A nanobody against the RuvC endonuclease

The target is the crossover junction endodeoxyribonuclease RuvC from Chloroflexus aggregans.

Target sequence: MRALGIDPGTATMGWGVVERDGGVLRLVDVGALTTPAGMPQPERLLQLYNGLRAIIERLQPDTAAVEELFFGKNVNTALTVGQARGVALLALAQAGIPVYEYKPTAVKQAVAGYGGADKRQMQEMVRLTLGLATVPRPDDAADALAIAICHAYTAPTLQRFGVS

Starting nanobody, numbered sequentially along the chain: EVQLVESGGGLVQPGGSLRLSCAASGFSFGLFGMSWVRQAPGKGLEWIGRIFVLGSTKYNPSLKSLVTISRDNSKNTLYLQMNSLRAEDTATYYCARGSTGIPKKPSIKAYFSYWGQGTTVTVSS

Structure prediction before any mutation:
């Protein structure tokens, strides 16, 4: 079972793909899609969409996850995240890949065993869980991997995809 | 209304080949990834493979050498080519489209929202 995690943002969209085989997780690939700050917003969103669509084709995830969108005090940040998140949902819907949502505390609980884990603790647990030499960069990529790990642990076993 | 109609099933001898078709209507076929699934008599569902929007494919590892999935977007048709068929490949074969919703809980139904009626393949001497 191959799970894609996405940390949406217009300037930077983090993505990470992990594969679960019999309770063992491994990194498939990780990265970030970036767009220039001076680019008009519609073109930035198109660039994110095209980039994510190509990642989906190349890495062929079975399922995907995002964090639940929570509206805090920063309206501009919420709008920008919402637009990038919509682009990700569109690309996944076209691919026929089911998308799941997780609360930030659920991601922390699954990855670090503690719902109050800070960013450094989360990044170190991502590194250890996947057997990596260094913490993935940028931070958005590490955050996306945390979401992917959470989903890979939480999703039911996909025996109908030929995983015995 | 989304409709998926499989055809091309029938009786085939062991070692033979067969090409199944799935006619799609009621949606923009070229914008969606599509899958094949089968169910042998008395068995559960077995996923065969998927073709993505840009044409790449992913197969069940146990079937990868036996099957090829293709699509013709101009005809709204999905294909399954099967080769070197054996008696254990006797099954009802379905085409399916994956879910477009965001389910609140992970479920098997989250992977496939639309199914055809199936076409039966019998591999026998």
């Amino acid at each position: 079972m191959r799970a894609l995690g996405i940390d949406p943002g217009t300037a930077t969209m983090g993505w990470g793909v992990v594969e679960r085989d019999g309770g063992v997780l491994r990194l498939v690939d990780v990265g970030a899609l970036t767009t220039p700050a001076g680019m008009p917003q519609p073109e930035r969103l198109l660039q994110l969409y095209n980039g994510l669509r190509a990642i989906i084709e190349r890495l062929q995830p079975d399922t995907a996850a995002v964090e639940e969108l929570f509206f805090g005090k920063n309206v501009n940040t919420a709008l920008t995240v919402g637009q990038a998140r919509g682009v990700a949902l569109l690309a996944l819907a076209q691919a026929g890949i089911p998308v799941y949502e997780y609360k930030p505390t659920a991601v922390k609980q699954a990855v670090a065993g503690y719902g109050g884990a800070d960013k450094r603790q989360m990044q170190e647990m991502v590194r250890l869980t996947l057997g990596l030499a260094t913490v993935p960069r940028p931070d958005d990529a590490a955050d996306a991997l945390a979401i992917a790990i959470c989903h890979a642990y939480t999703a039911p076993t996909l025996q109908r995809f030929g995983v015995s | 209304e989304v409709q998926l109609v499989e055809s091309g099933g029938g009786l085939v001898q062991p070692g033979g080949s067969l090409r199944l078709s799935c006619a799609a209507s009621g949606f923009s076929f070229g914008l969606f990834g599509m899958s094949w699934v089968r169910q042998a008599p008395g068995k559960g569902l077995e996923w065969i493979g998927r073709i993505f929007v840009l044409g790449s494919t992913k197969y069940n590892p146990s079937l990868k050498s036996l099957v090829t999935i293709s699509r013709d977007n101009s005809k709204n048709t999905l294909y399954l080519q099967m080769n070197s068929l054996r008696a254990e490949d006797t099954a009802t074969y379905y085409c399916a489209r994956g879910s477009t919703g965001i389910p609140k809980k992970p479920s098997i139904k989250a992977y496939f929202s639309y199914w055809g009626q199936g076409t039966t393949v019998t591999v026998s001497s």

All structures and binding effects described here are inferred by computation, not observed in experiments.

The first variant, F32H/P103L, changes a phenylalanine in the binder's CDR1 loop and a proline in CDR3. Neither has assignable contacts, because the starting design cannot be placed reliably on the target. The pair is predicted to be neutral for binding. The placement stays uncertain, and the starting design remains the running best.

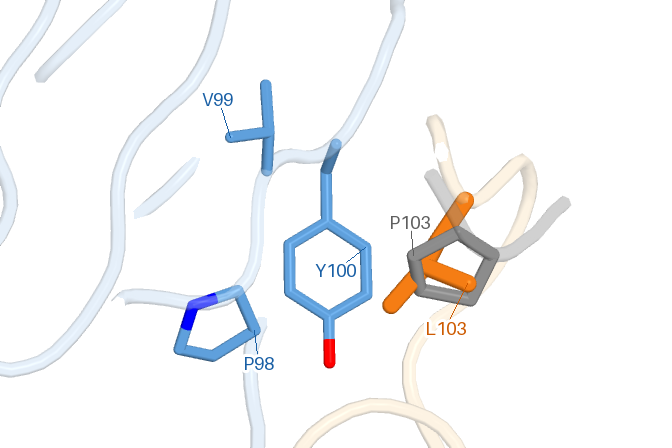
P103L beside target P98, V99 and Y100, with the old side chain gray, the new one orange and target residues blue. Each close-up shows one of several predicted models, with close polar atoms joined by dashes; some don't hold up in repeat predictions, and the text doesn't count them.

S107I replaces a small polar CDR3 residue, whose partners are unknown, with a branched hydrophobe. The prediction classes it as affinity-reducing. No dependable contacts emerge to explain the loss.

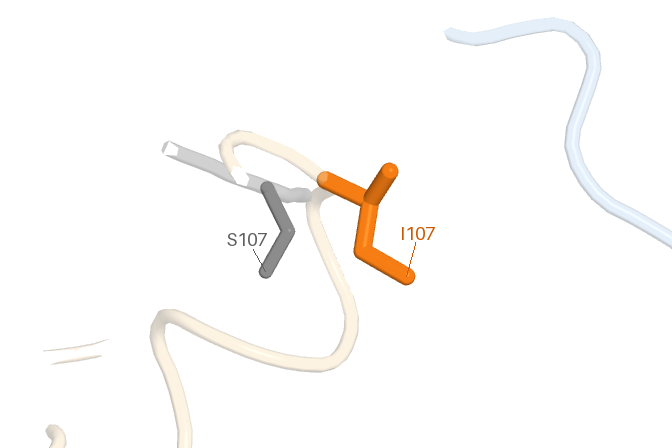
S107I, with no target residue near enough to draw.

P106F exchanges the neighboring proline, likewise unplaced, for an aromatic residue. Against the running best, the modelled variant probably binds more weakly. Proline may help shape the loop, although there is no reliable complex to support this.

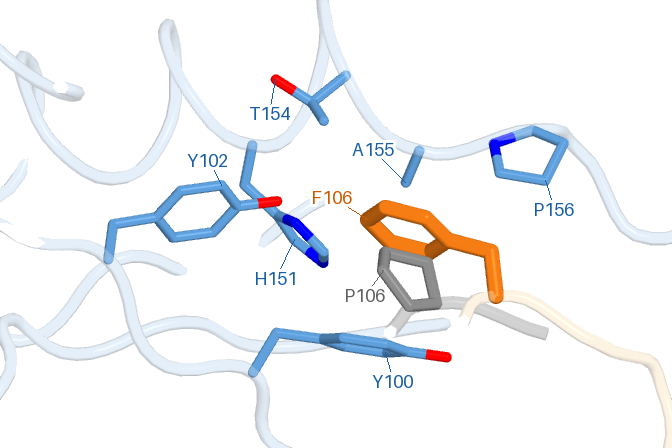
P106F with target Y100, Y102, H151 and T154 to P156.

K105T/A110G removes a positive charge and a methyl group from CDR3, at positions without established contacts. The pair counts as a loss for predicted binding. The interface remains undefined, and the two effects cannot be separated.

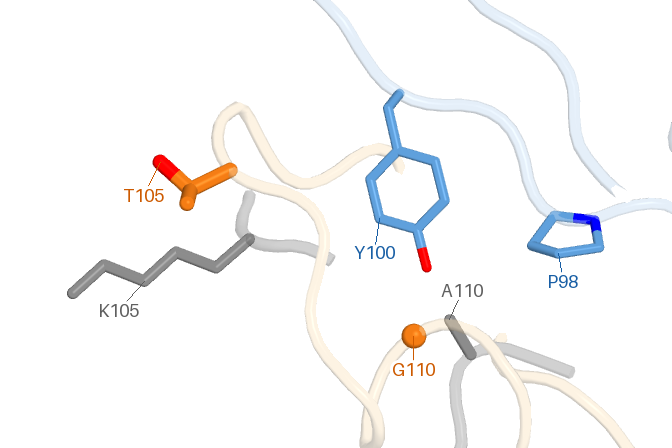
K105T/A110G near target P98 and Y100.

F112V shrinks an aromatic residue late in CDR3, also without known partners. Its computed classification is affinity-neutral, and it is not kept. The ring appears dispensable in this poorly defined complex.

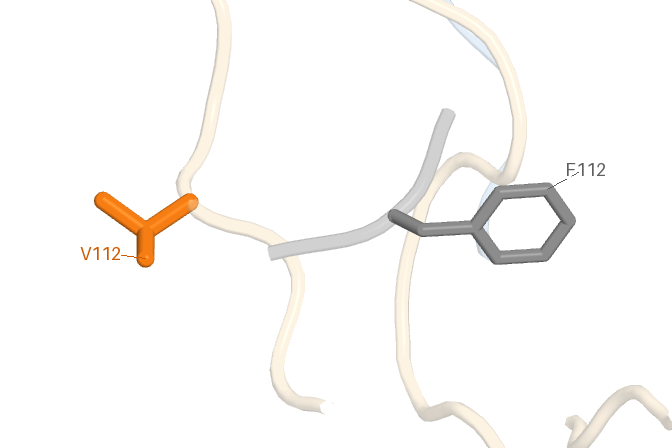
F112V, with the old binder laid onto the new pose and no target residue within drawing range.

F112M puts a flexible chain in place of the same ring. Compared with the running best, this variant is expected to bind more weakly. Since the smaller valine is tolerated, lost bulk alone is an unlikely cause, and no contacts suggest another.

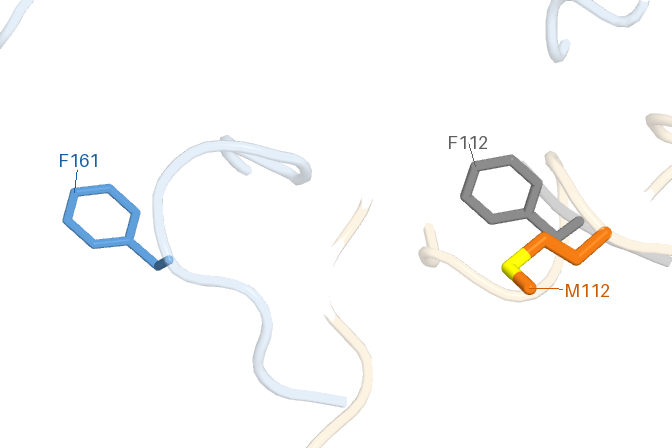
F112M beside target F161.

Y111G strips the side chain from the adjacent CDR3 tyrosine, whose contacts are unresolved. The mutation is a predicted setback for binding. Lost aromatic surface or a looser backbone could be responsible, but the geometry is too uncertain to decide.

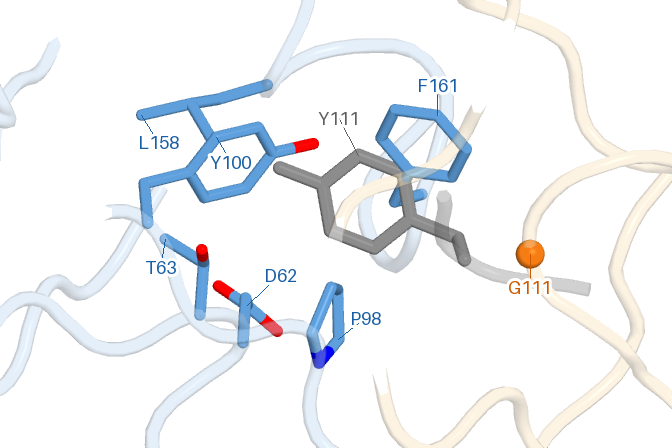
Y111G among target D62, T63, P98, Y100, L158 and F161.

I108Y trades an aliphatic CDR3 residue with no assigned partner for a larger phenolic one. It falls in the affinity-neutral class by prediction. The binder still finds no settled orientation, and isoleucine stays.

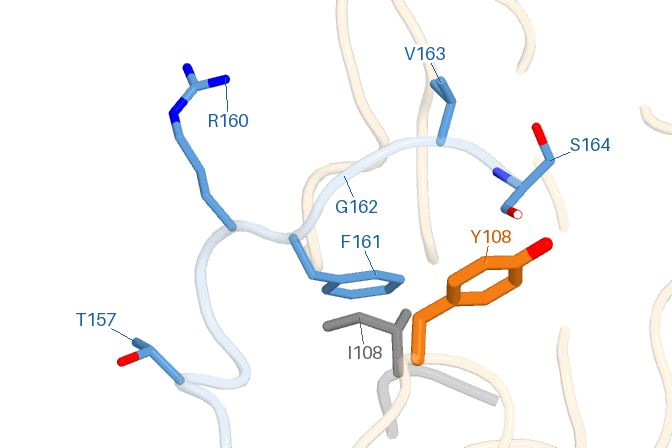
I108Y with target T157 and R160 to S164.

K58T/P103Y alters a CDR2 lysine and a CDR3 proline, neither reliably located against the target. Relative to the running best, still the starting design, computed binding is weaker. There are no trustworthy contacts to implicate either mutation.

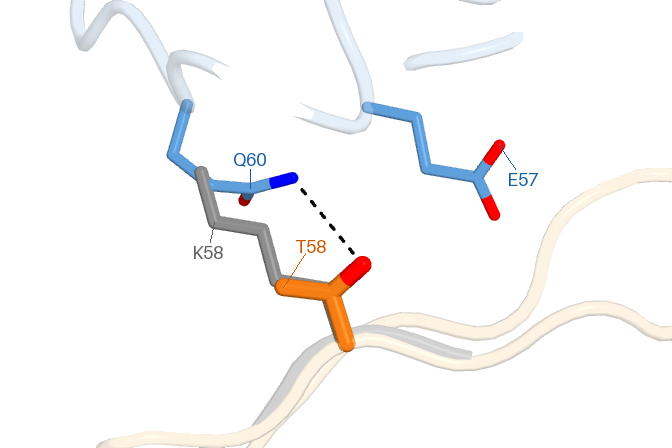
K58T near target E57 and Q60, with the old binder laid onto the new pose.

V53P replaces a CDR2 valine of undetermined contacts with proline. This is a gain for predicted binding, and the variant becomes the running best. The complex now has a defined arrangement, with binder P53 resting against target helix residues Q94 and A95. Proline restricts its own backbone while offering a compact nonpolar surface, so it may hold CDR2 in a shape that fits the helix.

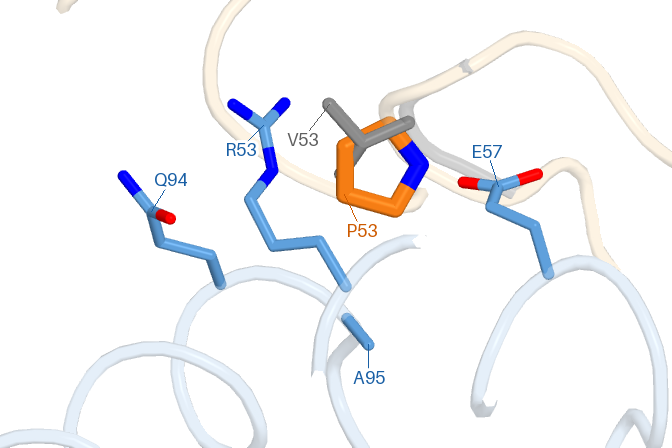
V53P with target R53, E57, Q94 and A95.

F32Y adds a hydroxyl to the CDR1 ring that now lies against target Q94. The predicted classification is affinity-neutral, and phenylalanine is retained. Tyrosine keeps the Q94 contact, while binder L45 and P103 gain packing with target V163 and P98, respectively. However, binder P53, L54 and T100 lose their respective contacts with target Q94, R53 and A93, and binder K43 approaches the similarly charged target R160. These shifts plausibly cancel.

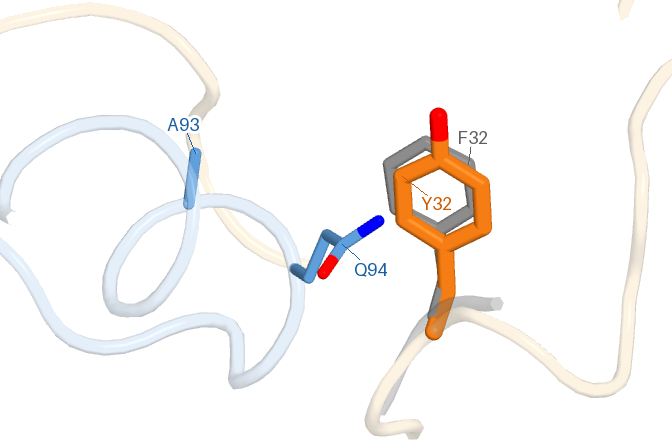
F32Y beside target A93 and Q94.

G33Y/F52S changes two interface residues. In CDR1, G33 forms a main-chain hydrogen bond with the backbone of target Q94; in CDR2, F52 covers target I56, E57, Q60 and A95. Against the running best, the variant is predicted to bind far more weakly, and its placement becomes unreliable. Tyrosine may crowd a close backbone approach, while serine cannot replace the ring's broad surface. Either or both could explain the result.

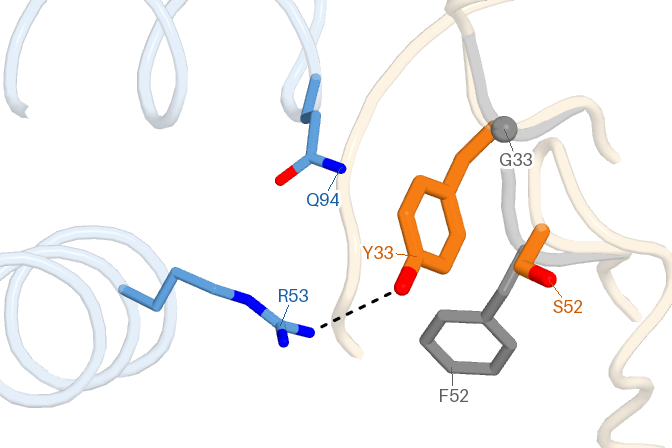
G33Y/F52S near target R53 and Q94, with the old binder laid onto the new pose.

F32L/P53R replaces two binder residues that meet target Q94, the proline also touching A95. The pair is a heavy loss for predicted binding. Again no dependable arrangement survives. A long, charged arginine may undo the fit that proline provides, although removal of the CDR1 ring could contribute.

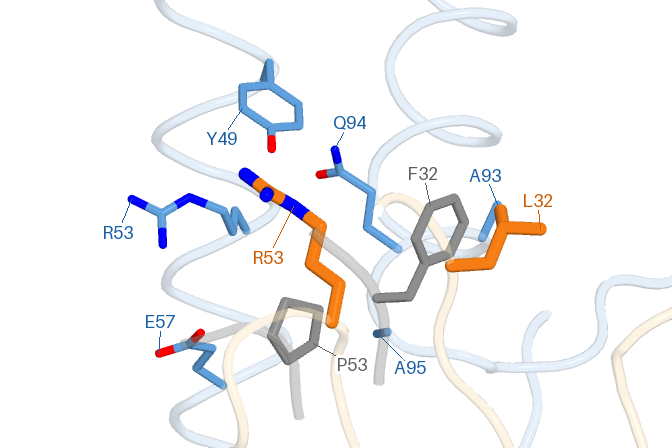
F32L/P53R with target Y49, R53, E57 and A93 to A95.

Y111G returns in the V53P background, where the tyrosine sits against target P98 and L158. The computation classes it as affinity-reducing. With glycine, the binder loses its defined position, suggesting that the ring anchors CDR3 on this nonpolar patch or that glycine leaves the loop too mobile.

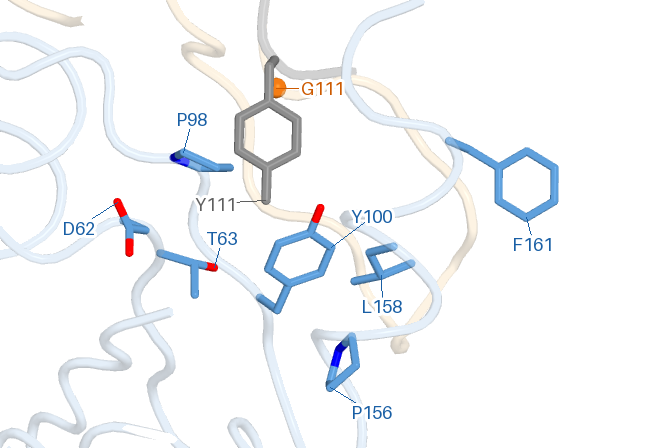
Y111G among target residues including P98, Y100, P156 and L158.

P103L/S107D changes a CDR3 proline that contacts target Y100 and a serine with no consistent partner. Compared with the running best, the variant is expected to bind more tightly, and both mutations are carried forward. Binder L103 keeps the Y100 contact and adds a backbone hydrogen bond to target V99, while D107 only grazes Y100. Binder K104 also gains a salt bridge to target E101, and binder Y111 reaches Y100.

Unlike proline, leucine has a backbone NH, which may help the loop pair with this target strand. The gain cannot be assigned to leucine alone, however, and P103L brought no predicted benefit alongside F32H in the starting design.

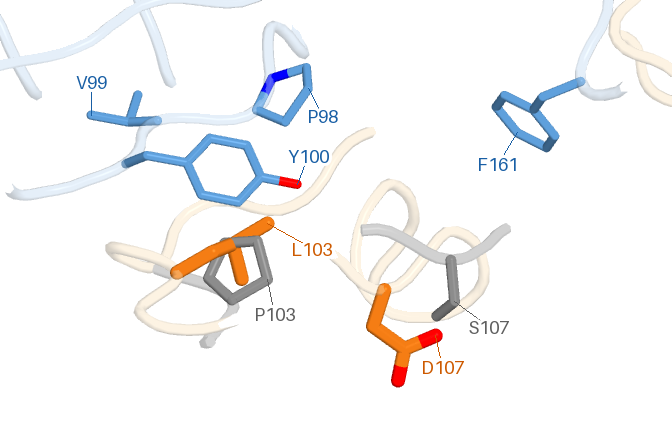
P103L/S107D with target P98, V99, Y100 and F161.

G101R/I108P replaces a CDR3 glycine that brushes target V99 and an isoleucine that leans on target F161. The pair is a win for predicted binding and becomes the running best. Binder R101 still only brushes V99, and P108 lightly touches target P156 and F161. Meanwhile, binder F52 and Y111 lose contact with target I97 and Y100, respectively. The contacts do not explain the gain. Removing glycine and adding proline could both stiffen the loop, lowering the cost of ordering it.

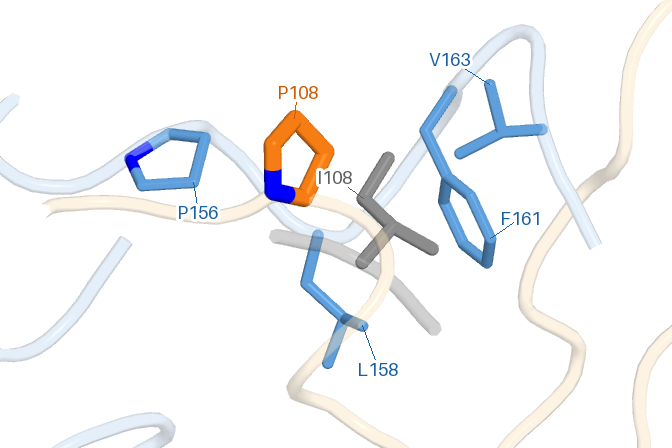
I108P beside target P156, L158, F161 and V163.

S99T/Y111A alters a CDR3 serine that skims target G96 and I97, together with the tyrosine that lies on target P98 and L158 and hydrogen-bonds to the P156 backbone. Its predicted class is affinity-reducing, and it is set aside. Binder T99 has only marginal contact with target I97 and P98, and A111 retains only P98. Binder F32, R50 and D107 gain contacts, but G55 loses its hydrogen bond to target E57. Loss of the tyrosine is the likelier cause, given both Y111G results, although S99T is not tested separately.

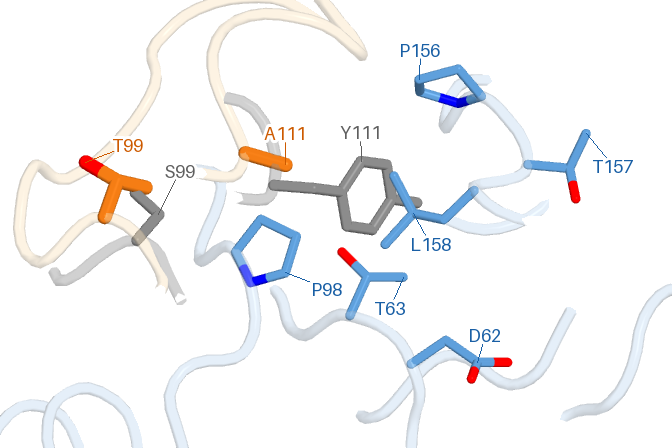
S99T/Y111A with target D62, T63, P98 and P156 to L158.

L31S puts a small polar residue in place of a CDR1 leucine that scarcely reaches target Q94. Against the running best, modelled binding is slightly tighter, and the mutation is kept. Serine is just as peripheral, but binder R50 now meets target I97, binder P108 settles against target F161, and the backbone of binder D107 hydrogen-bonds to target Y100. Serine may suit an exposed edge better, with any effect on those contacts probably indirect.

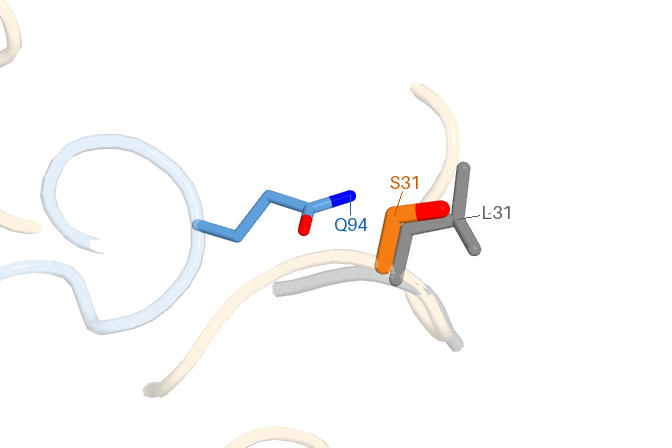
L31S beside target Q94.

The best design overall carries L31S/V53P/G101R/P103L/S107D/I108P. It is predicted to bind far better than the start, with moderate confidence in the modelled interface.

Final sequence: EVQLVESGGGLVQPGGSLRLSCAASGFSFGSFGMSWVRQAPGKGLEWIGRIFPLGSTKYNPSLKSLVTISRDNSKNTLYLQMNSLRAEDTATYYCARGSTRILKKPDPKAYFSYWGQGTTVTVSS

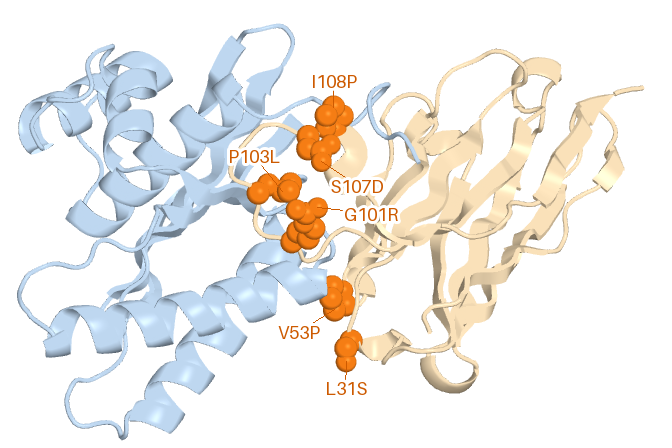
The final complex, with the target pale blue, the binder pale orange and side chains that differ from the start as orange spheres.

The predictions favor a binder that fits closely against target Q94 and A95, with proline at binder position 53, a phenylalanine or tyrosine at 32, and glycine at 33 making a backbone hydrogen bond. Nearby, aromatic binder F52 covers target I56, E57 and Q60. In the final model, binder residues 54 to 58 hydrogen-bond with target E57 and Q60, and binder R50 and K58 form salt bridges with target D62, although these interactions are not individually tested.

In CDR3, the predictions favor a backbone able to pair with the target strand from V99 to E101, with leucine at binder position 103 against target Y100 and a positive residue at 104 facing target E101. The nonpolar surface of target P98, P156, L158 and F161 is met by the rings of binder P108, Y111 and F112, supported by framework W47. The changes to avoid, on these predictions, are truncating binder Y111, placing isoleucine at 107, combining bulk at 33 with loss of the ring at 52, and replacing F32 and P53 together with leucine and arginine.